The target was a type II toxin-antitoxin system PemK/MazF family toxin from Betaproteobacteria.

Its sequence was: MYEAGSIVLIPFPFSDLSSSKRRPVLMLTTADARNDFIAMPLTSKPQPSPSLALTAGPLPEGGHLPLASWIKTDTAFSLSTTQVIKTLGRISEENRIYCVQQFCRYLRQGR

The starting antibody Fv, numbered sequentially along each of its heavy and light chains, was: VH: EVQLVQSGAEVKKPGASVKVSCKASGYRFRRPSIHWVRQAPGQGLEWMGRISRSSGRANYAQKFQGRVTMTRDTSISTAYMELSRLRSDDTAVYYCARLASWYWGQGTLVTVSS VL: QSVLTQPPSVSEAPRQRVTISCSGSSSNFGRMIDHWYQQLPGKAPKLLIYYDGDWQAGVSDRFSGSKSGTSASLAISGLQSEDEADYYCAAPGSNGIDYVFGGGTKLTVL

Structure prediction before any mutation:
């Protein structure tokens, strides 16, 4: 179920109201042997570069994105599959690769 | 090396269907979609749709919705495009491709004539 | 839907430089025009320039690209008769569900 390119909902761990908030993240990788994966956050607030915009509606590998969103391609972090509440859908492999490349470019620049 | 090899040219009558195959060979660790693009004589490139090799999901250009079906058989690394209810303006060269890459099929001429 | 607009034709003398423009009708992609294809007469299209972030990949130093906003251009320097071809800009659509080609530009080397 947890394939690379999936958009999944996780609990929002640093909110003052942390128990009730959920946030979508992009899985850049599938889970490893310890059930960990690398993710990028999504936001409904328009973002400047580096980012990838997604429109609301059907996703190319299945599922549905309820709101127009931006993947923040300057941000990556590790999560456990035990934190996944549900899967919303999955982006194309081409766009997953684009997100990885944008992150690598961002890191090379050092900004 | 990745190659995309397409089935041979076809001559069809109006109202018929055509099914073009596209066999991928070579390294498969990166599995982008296979796209289908056609080009009528003297015209530009026209995107028809895509098929995901991993999920089997397809997306079609609105112009072809209802007439085109794209499928794949992962056991033989082959994608298919079937276009039904052919008419003379469907005469074109049909390409399969991994867009944003160097890998295009050689093209398949489909001629629709009465 | 998004449309990529190219001039239908351009021409220039041998050894000169030519620029082919491409402009998008929508900035909602979050991505710029990413690809240029060359199609020689009777041949399948060939990826000529592919942008990946700030990096450009091409097949020859004579071919270069630039992009800004929803516009891009292809420049060909040192024009040769074998550069006579059709040139297409292209970009993925929203969510990567579809793909858009420009209308194509016929290059004639005078």
């Amino acid at each position: 179920m947890y394939e690379a390119g999936s958009i999944v909902l996780i609990p929002f761990p640093f909110s003052d109201l942390s128990s009730s908030k959920r946030r979508p993240v992009l899985m850049l990788t599938t889970a490893d042997a310890r059930n960990d994966f690398i993710a990028m956050p999504l936001t409904s607030k328009p973002q400047p570069s580096p980012s990838l915009a997604l429109t609301a509606g059907p996703l190319p590998e299945g599922g549905h994105l309820p709101l127009a969103s931006w993947i923040k391609t300057d941000t990556a972090f590790s999560l456990s599959t035990t934190q996944v509440i549900k899967t919303l859908g999955r982006i194309s492999e081409e766009n997953r690769i684009y997100c990885v490349q944008q992150f690598c470019r961002y890191l090379r620049q050092g900004r | 090396e990745v190659q995309l090899v397409q089935s041979g040219a076809e001559v069809k009558k109006p109202g018929a269907s055509v099914k073009v195959s596209c066999k991928a060979s070579g390294y498969r660790f990166r599995r982008p979609s296979i796209h289908w693009v056609r080009q009528a004589p003297g015209q530009g490139l026209e995107w028809m749709g895509r098929i995901s090799r991993s999920s089997g999901r397809a997306n079609y250009a609105q112009k072809f919705q209802g007439r085109v079906t794209m499928t794949r058989d992962t056991s033989i690394s082959t994608a298919y495009m079937e276009l039904s209810r052919l008419r003379s303006d469907d005469t074109a060269v049909y390409y399969c491709a991994r867009l944003a890459s160097w890998y295009w099929g050689q093209g398949t001429l489909v001629t629709v004539s009465s | 839907q998004s449309v990529l607009t190219q001039p239908p034709s351009v021409s220039e003398a041998p050894r000169q430089r030519v620029t082919i423009s491409c402009s998008g009708s929508s900035s909602n992609f979050g991505r710029m025009i990413d690809h240029w294809y060359q199609q020689l007469p009777g041949k399948a299209p060939k990826l000529l320039i592919y942008y990946d972030g700030d990096w450009q990949a091409g097949v020859s130093d004579r071919f270069s690209g630039s992009k800004s906003g929803t516009s891009a251009s292809l420049a060909i320097s040192g024009l040769q008769s074998e550069d006579e071809a059709d040139y297409y800009c292209a970009a993925p659509g929203s969510n990567g569900i579809d793909y858009v080609f420009g209308g194509g530009t016929k290059l004639t080397v005078l």

Nothing was measured at the bench, and every structure and change in binding came from a model.

The first candidate changed light serine 94 to proline in CDR-L3, where the serine had only grazed target Thr55. Predicted binding was stronger, and this design became the incumbent, the one to build on and to beat. The proline touched Thr55 just as lightly, and light Arg31 lost its hydrogen bond to target Asn95, so the contacts did not explain the gain. Proline may have stiffened the loop in a useful shape.

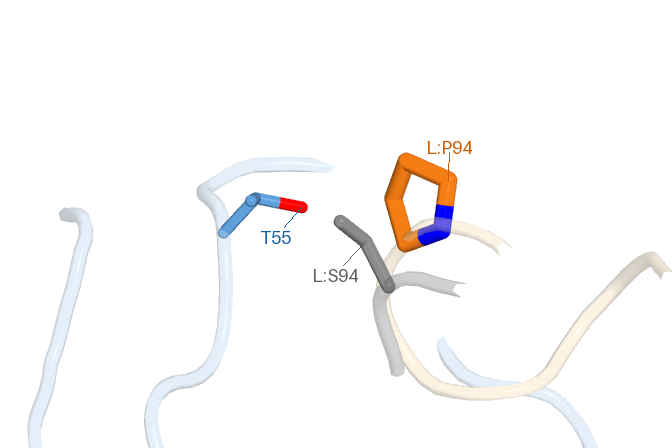
Light serine 94 to proline beside target Thr55, with the old side chain in gray, the new one in orange and the target in blue. Here and below, any dashes link polar atoms that lie close in one sampled model; the discussion ignores those that don't recur across predictions.

Next came heavy serine 54 to arginine, at a CDR-H2 position that had hydrogen-bonded to target Arg90. The calculation strongly disfavored it, and the serine stayed. The model could not place this antibody reliably, leaving no new contacts to read. Plausibly, a long cation was both too bulky and repelled by the target's arginine.

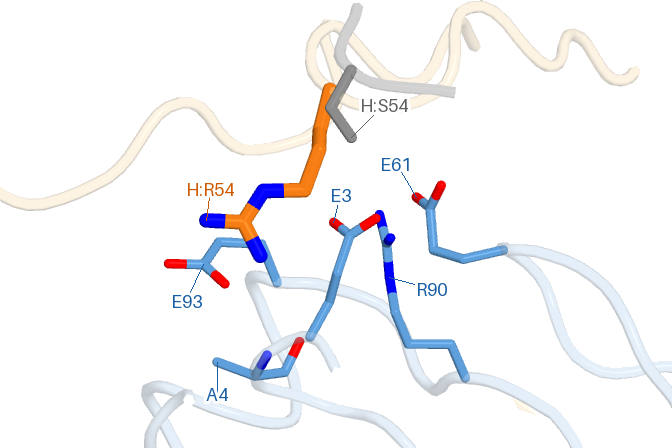
Heavy serine 54 to arginine, with target Glu61, Arg90 and Glu93.

Light asparagine 95 to valine altered a CDR-L3 residue that had rested against target Leu54 and hydrogen-bonded to the side chain of target Thr55 and the backbone of Thr55 and Pro58. Computed binding went down sharply, and the candidate was dropped. No dependable structure emerged, but valine's side chain cannot form hydrogen bonds, and their loss was the likely cost.

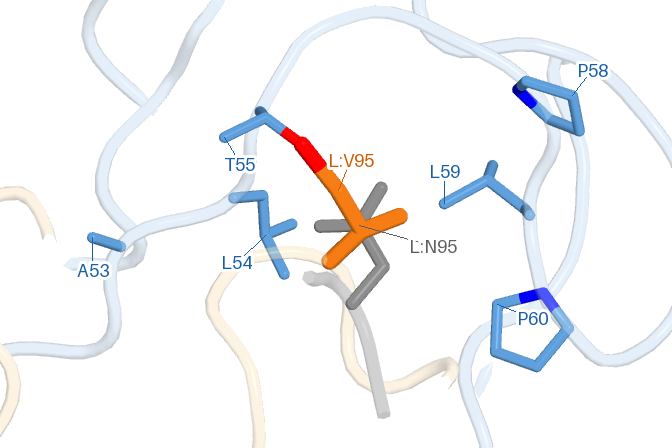
Light asparagine 95 to valine, near target Leu54, Thr55 and Pro58.

The following candidate combined heavy proline 32 to tyrosine in CDR-H1 with heavy leucine 99 to serine in CDR-H3. The proline had lain against target Glu94, while the leucine had made no lasting contact. The pair was predicted to stabilize the complex, and both entered the incumbent.

Heavy Tyr32 now leaned on target Glu93, and heavy Ser99 brushed target Glu94. Contacts also shifted in CDR-H2: heavy Arg50 met target Pro60, and heavy Arg53 gained packing and a backbone hydrogen bond with target Glu61. Meanwhile, heavy Ser55 lost its bond to that glutamate, and heavy Arg57 left target Glu61 and Gly62. The benefit may have come from this reseating of the heavy chain, though neither substitution could be credited alone.

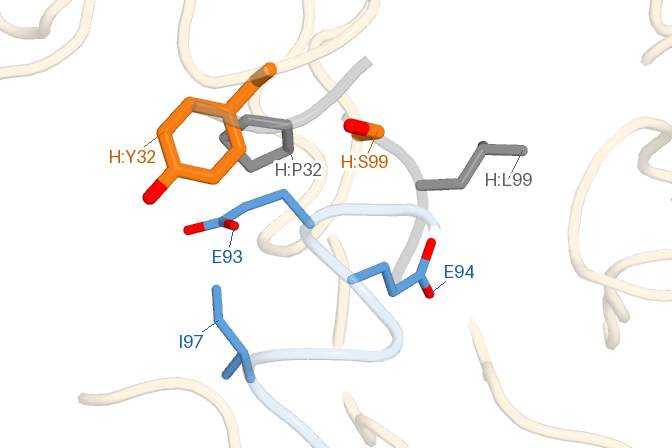
Heavy proline 32 to tyrosine and heavy leucine 99 to serine, with target Glu93, Glu94 and Ile97.

Heavy alanine 100 to glycine removed a methyl group from a CDR-H3 residue that had sat against target Glu94. Predicted binding was much weaker, so the alanine was retained. The bound arrangement was too uncertain to interpret. Glycine may have both given up a snug contact and made the loop more flexible.

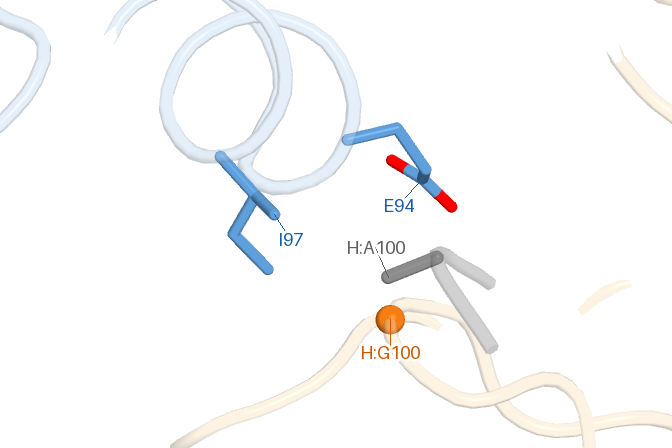
Heavy alanine 100 to glycine, beside target Glu94 and Ile97.

In the framework, light tyrosine 50 to valine replaced a ring that had skimmed target Glu94 and Gln101. This was disfavored by the calculation and set aside. Valine kept only a faint contact with Gln101, and light Asp54 lost its salt bridge to target Arg105. The short, branched side chain perhaps gave less support to the neighboring CDR-L2.

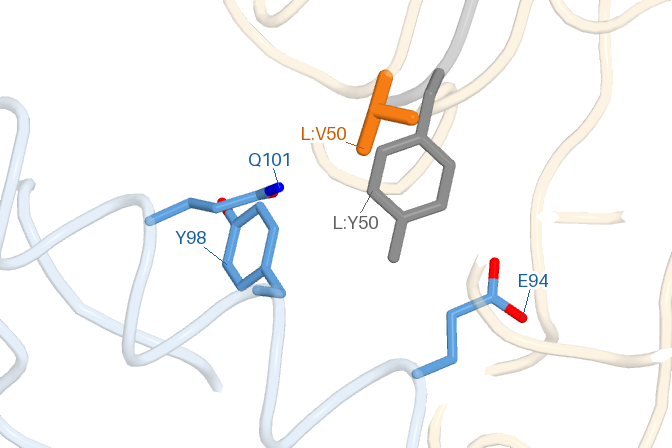
Light tyrosine 50 to valine, with target Glu94, Tyr98 and Gln101.

Within CDR-L2, light aspartate 52 to glycine removed a side chain that had just reached target Arg105. Computed binding was essentially unchanged, and the incumbent stood. The glycine made a backbone hydrogen bond to target Gln101, while light Tyr51 lost its packing against target Tyr98 and light Asp54 its salt bridge to target Arg105. The gain and the losses seemed to cancel.

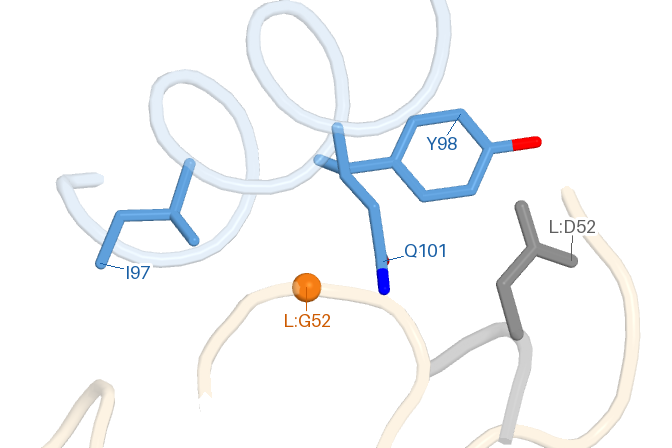
Light aspartate 52 to glycine, with the old binder laid onto the new pose near target Ile97, Tyr98 and Gln101.

Heavy serine 52 to tyrosine changed a CDR-H2 residue that had been in slight contact with target Pro60 and Glu61. It was predicted to destabilize the complex severely and was not kept. The model found no convincing way to seat the antibody. Although the serine had touched little, it probably occupied a space too tight for an aromatic ring.

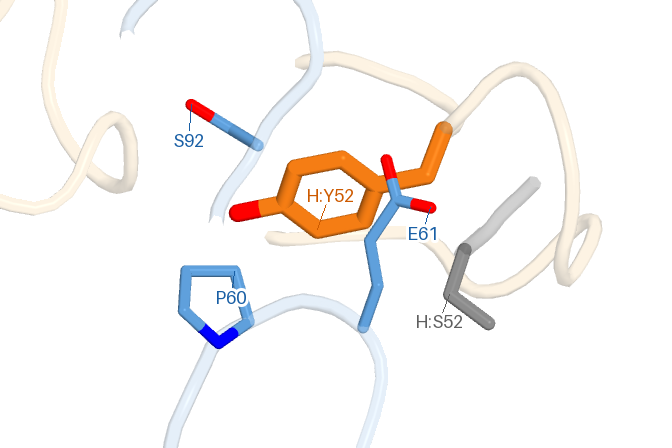
Heavy serine 52 to tyrosine, beside target Pro60, Glu61 and Ser92.

Light tyrosine 50 to methionine returned to the framework ring at the edge of target Glu94 and Gln101. Predicted binding stayed about level, and the tyrosine remained. Methionine made only a glancing contact with Glu94. Taken with the valine result, this suggested that the position needed some length or bulk, but not necessarily a ring or a hydroxyl.

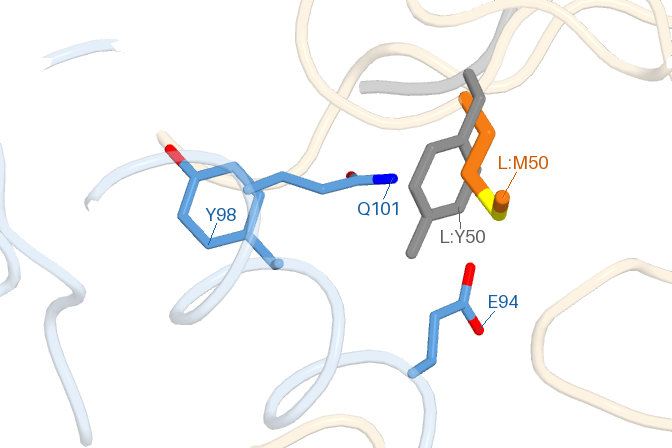
Light tyrosine 50 to methionine, with target Glu94, Tyr98 and Gln101.

Then came heavy arginine 31 to serine in CDR-H1. The arginine had formed a salt bridge with target Glu93 while lying close to the like charge of target Arg96. The calculation had no clear preference, so the incumbent held. Serine scarcely reached Glu93, and light Asp52 gained a backbone hydrogen bond with target Arg105. Removing an attraction together with a repulsion may have left little net effect.

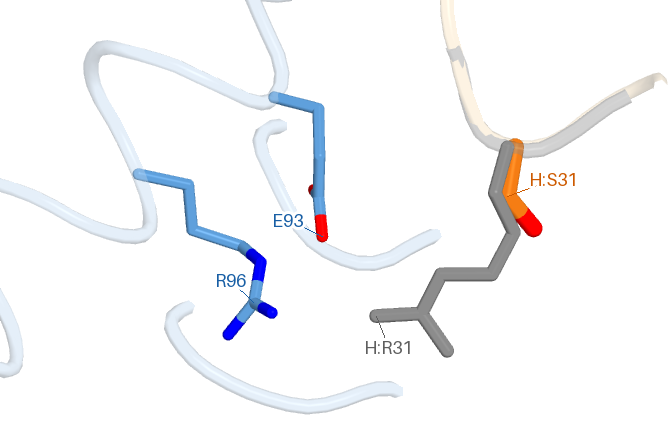
Heavy arginine 31 to serine, near target Glu93 and Arg96.

Another candidate paired heavy serine 52 to tyrosine with heavy serine 54 to lysine. In the incumbent, heavy Ser52 grazed target Pro60 and Glu61. Heavy Ser54 nestled against target Glu61, held it through backbone and side-chain hydrogen bonds, and also bonded to target Arg90. Computed binding went down steeply, and both serines were preserved.

There was no trustworthy structure to inspect. Since the tyrosine alone had already been very costly, the lysine's share could not be separated out. A nearby positive charge, which might have paired with target Glu61, evidently brought no rescue.

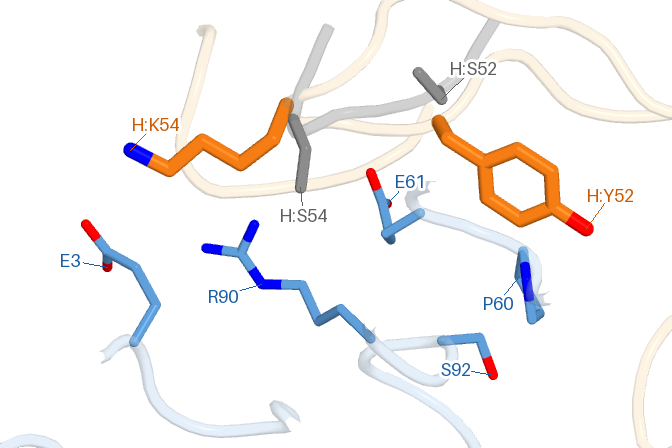
Heavy serine 52 to tyrosine and heavy serine 54 to lysine, with target Pro60, Glu61 and Arg90.

Light tryptophan 55 to arginine changed a CDR-L2 residue that had no persistent contact with the target. Predicted binding was much stronger, and this candidate became the incumbent. The arginine made no steady contact either, but its neighbors gained some: light Tyr51 packed against target Glu94, light Asp52 packed against target Tyr98, and light Asp54 hydrogen-bonded to target Gln101. The effect therefore appeared indirect. Exchanging a bulky ring for a flexible, water-friendly side chain may have let the loop settle along the target's helix.

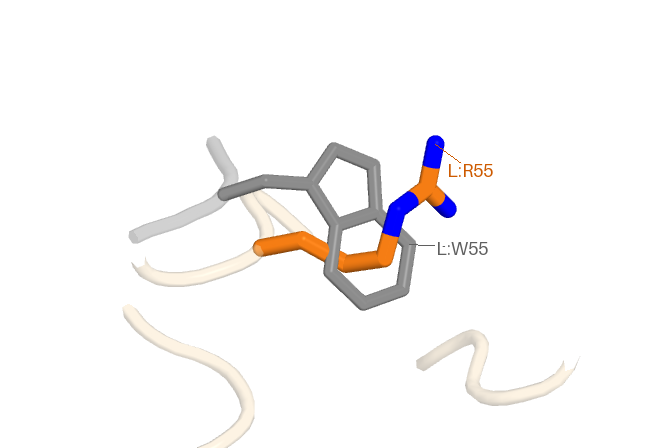
Light tryptophan 55 to arginine, with no target residue close enough to be drawn.

In the same loop, light glycine 53 to aspartate added a side chain where there had been no stable contact. The substitution was heavily disfavored by the calculation and discarded. The aspartate did form a salt bridge with target Arg105, but the newly gained contacts of light Asp52 with target Tyr98 and of light Asp54 with target Gln101 disappeared. Glycine may have permitted a backbone shape that the loop needed, or three consecutive aspartates may have repelled one another.

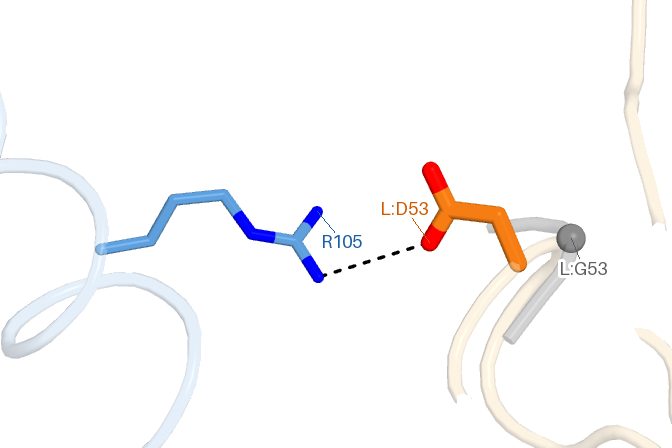
Light glycine 53 to aspartate, beside target Arg105.

Light asparagine 95 to aspartate kept the size of that CDR-L3 residue while changing its chemistry. The asparagine had packed against target Thr55 and Leu59, with hydrogen bonds to the Thr55 side chain and the backbone of target Thr55 and Pro58. Predicted binding was far weaker, and the asparagine stayed.

Aspartate retained only a marginal touch on target Thr55, and light Asp52 lost its hydrogen bond and packing with target Tyr98. An amide can donate hydrogen bonds to backbone carbonyls, whereas neither a carboxylate nor valine's side chain can, which probably accounted for both results at this position.

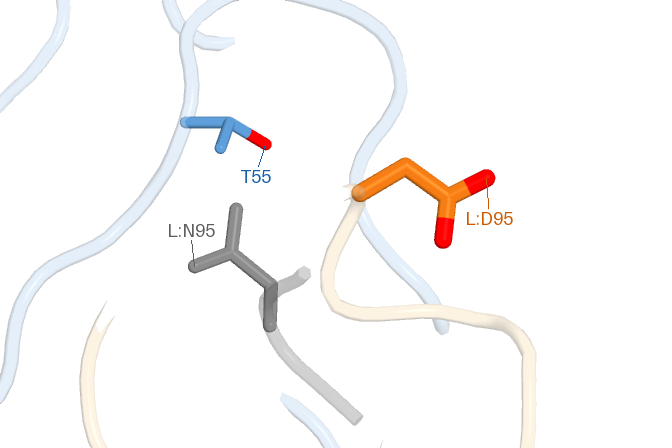
Light asparagine 95 to aspartate near target Thr55, with the old binder laid onto the new pose.

Light aspartate 54 to phenylalanine replaced the CDR-L2 residue that had hydrogen-bonded to target Gln101 and formed a salt bridge with target Arg105. Computed binding went down, leaving the incumbent in place. The ring lay against those same residues, but nonpolar packing apparently did not repay the polar interactions it had displaced.

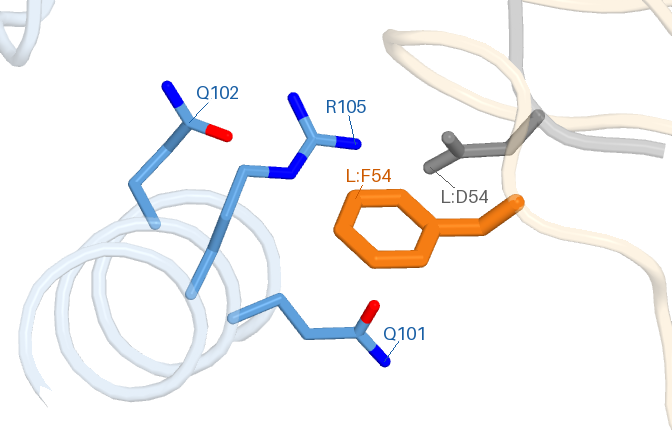
Light aspartate 54 to phenylalanine, with target Gln101, Gln102 and Arg105.

Heavy serine 33 to tyrosine enlarged a CDR-H1 residue that had only brushed target Glu61. The change was predicted to destabilize the complex and was not carried forward. Tyrosine packed against target Glu61, Ser92 and Glu93, and hydrogen-bonded to Glu61 and the Glu93 backbone. However, heavy Arg50 lost its packing against target Pro60, and heavy Arg53 and Ser54 lost their backbone hydrogen bonds with target Glu61. The ring seemed to have won its contacts by prying CDR-H2 away.

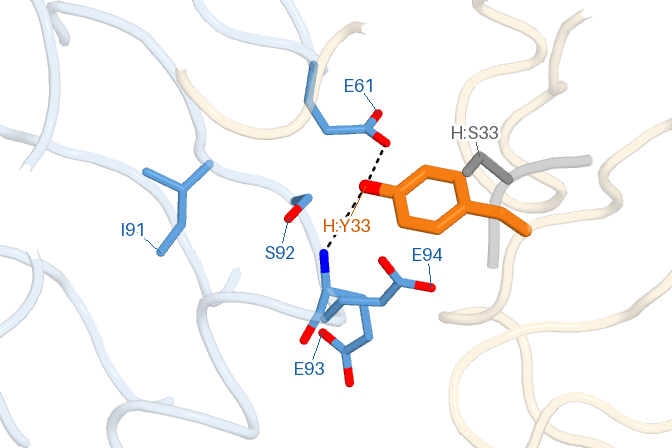
Heavy serine 33 to tyrosine, among target Glu61, Ser92 and Glu93.

Light isoleucine 97 to threonine altered a CDR-L3 side chain that had stretched across target Pro58, Leu59 and Pro60. The calculation disfavored it, and the isoleucine was kept. Threonine reached only Pro60, although light Pro94 gained packing against target Thr55. The smaller, more polar residue probably covered this hydrophobic stretch less well.

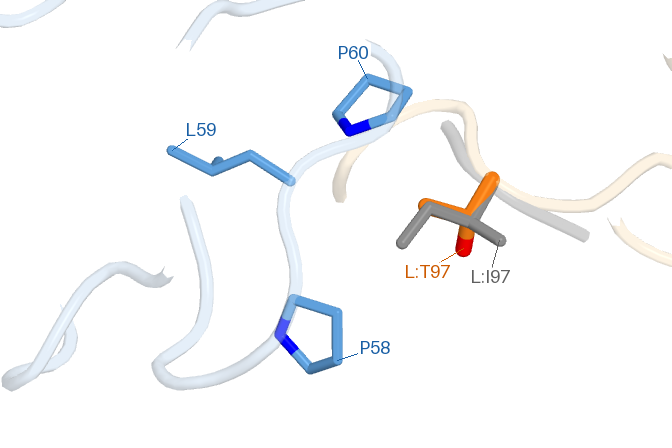
Light isoleucine 97 to threonine, with target Pro58, Leu59 and Pro60.

The best design overall carried light serine 94 to proline, heavy proline 32 to tyrosine, heavy leucine 99 to serine and light tryptophan 55 to arginine. Its interface was modelled with confidence, and its predicted binding was much stronger than that of the starting antibody.

Its sequence was: VH: EVQLVQSGAEVKKPGASVKVSCKASGYRFRRYSIHWVRQAPGQGLEWMGRISRSSGRANYAQKFQGRVTMTRDTSISTAYMELSRLRSDDTAVYYCARSASWYWGQGTLVTVSS VL: QSVLTQPPSVSEAPRQRVTISCSGSSSNFGRMIDHWYQQLPGKAPKLLIYYDGDRQAGVSDRFSGSKSGTSASLAISGLQSEDEADYYCAAPGPNGIDYVFGGGTKLTVL

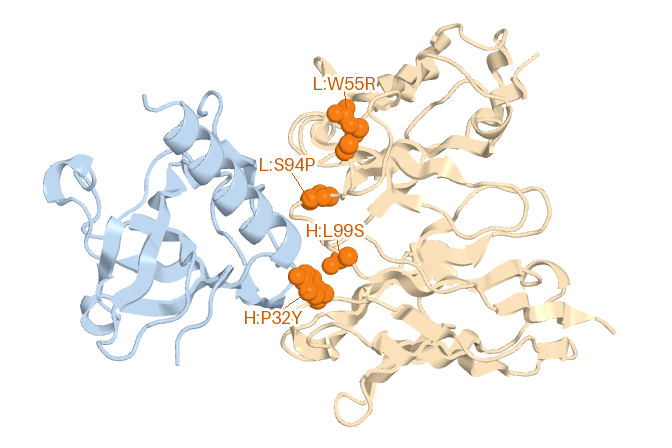
The whole final complex, with the target in pale blue, the binder in pale orange and the side chains that differ from the start as orange spheres.

Taken together, the predictions favored a binder that held both the target's stretch from Thr55 to Glu61 and its helix from Glu93 to Arg105. Along the first, they favored a hydrogen-bond-donating amide at light 95 and a sizable hydrophobic side chain at light 97. Around target Glu61, they favored small serines at heavy 33, 52 and 54, in an arrangement where heavy Arg50 supplied a salt bridge.

Along the helix, the favored design set heavy Tyr32, introduced together with heavy Ser99, against target Glu93, and heavy Ala100 against target Glu94, which also hydrogen-bonded to heavy Trp102 and light His35. Light Tyr51 lay along the helix, and an aspartate at light 54 engaged target Gln101 and Arg105. In supporting positions, the calculation preferred glycine at light 53, arginine over tryptophan at light 55, proline at light 94 and a large side chain at light 50. Heavy 31 and light 52 tolerated the smaller residues tried.

The predictions argued against crowding target Glu61 with bulky side chains, removing the amide at light 95, trimming the packing at heavy 100 or light 97, and trading the charge at light 54 for a ring. New contacts, even a salt bridge, were no guarantee of stronger computed binding when neighboring residues lost their hold.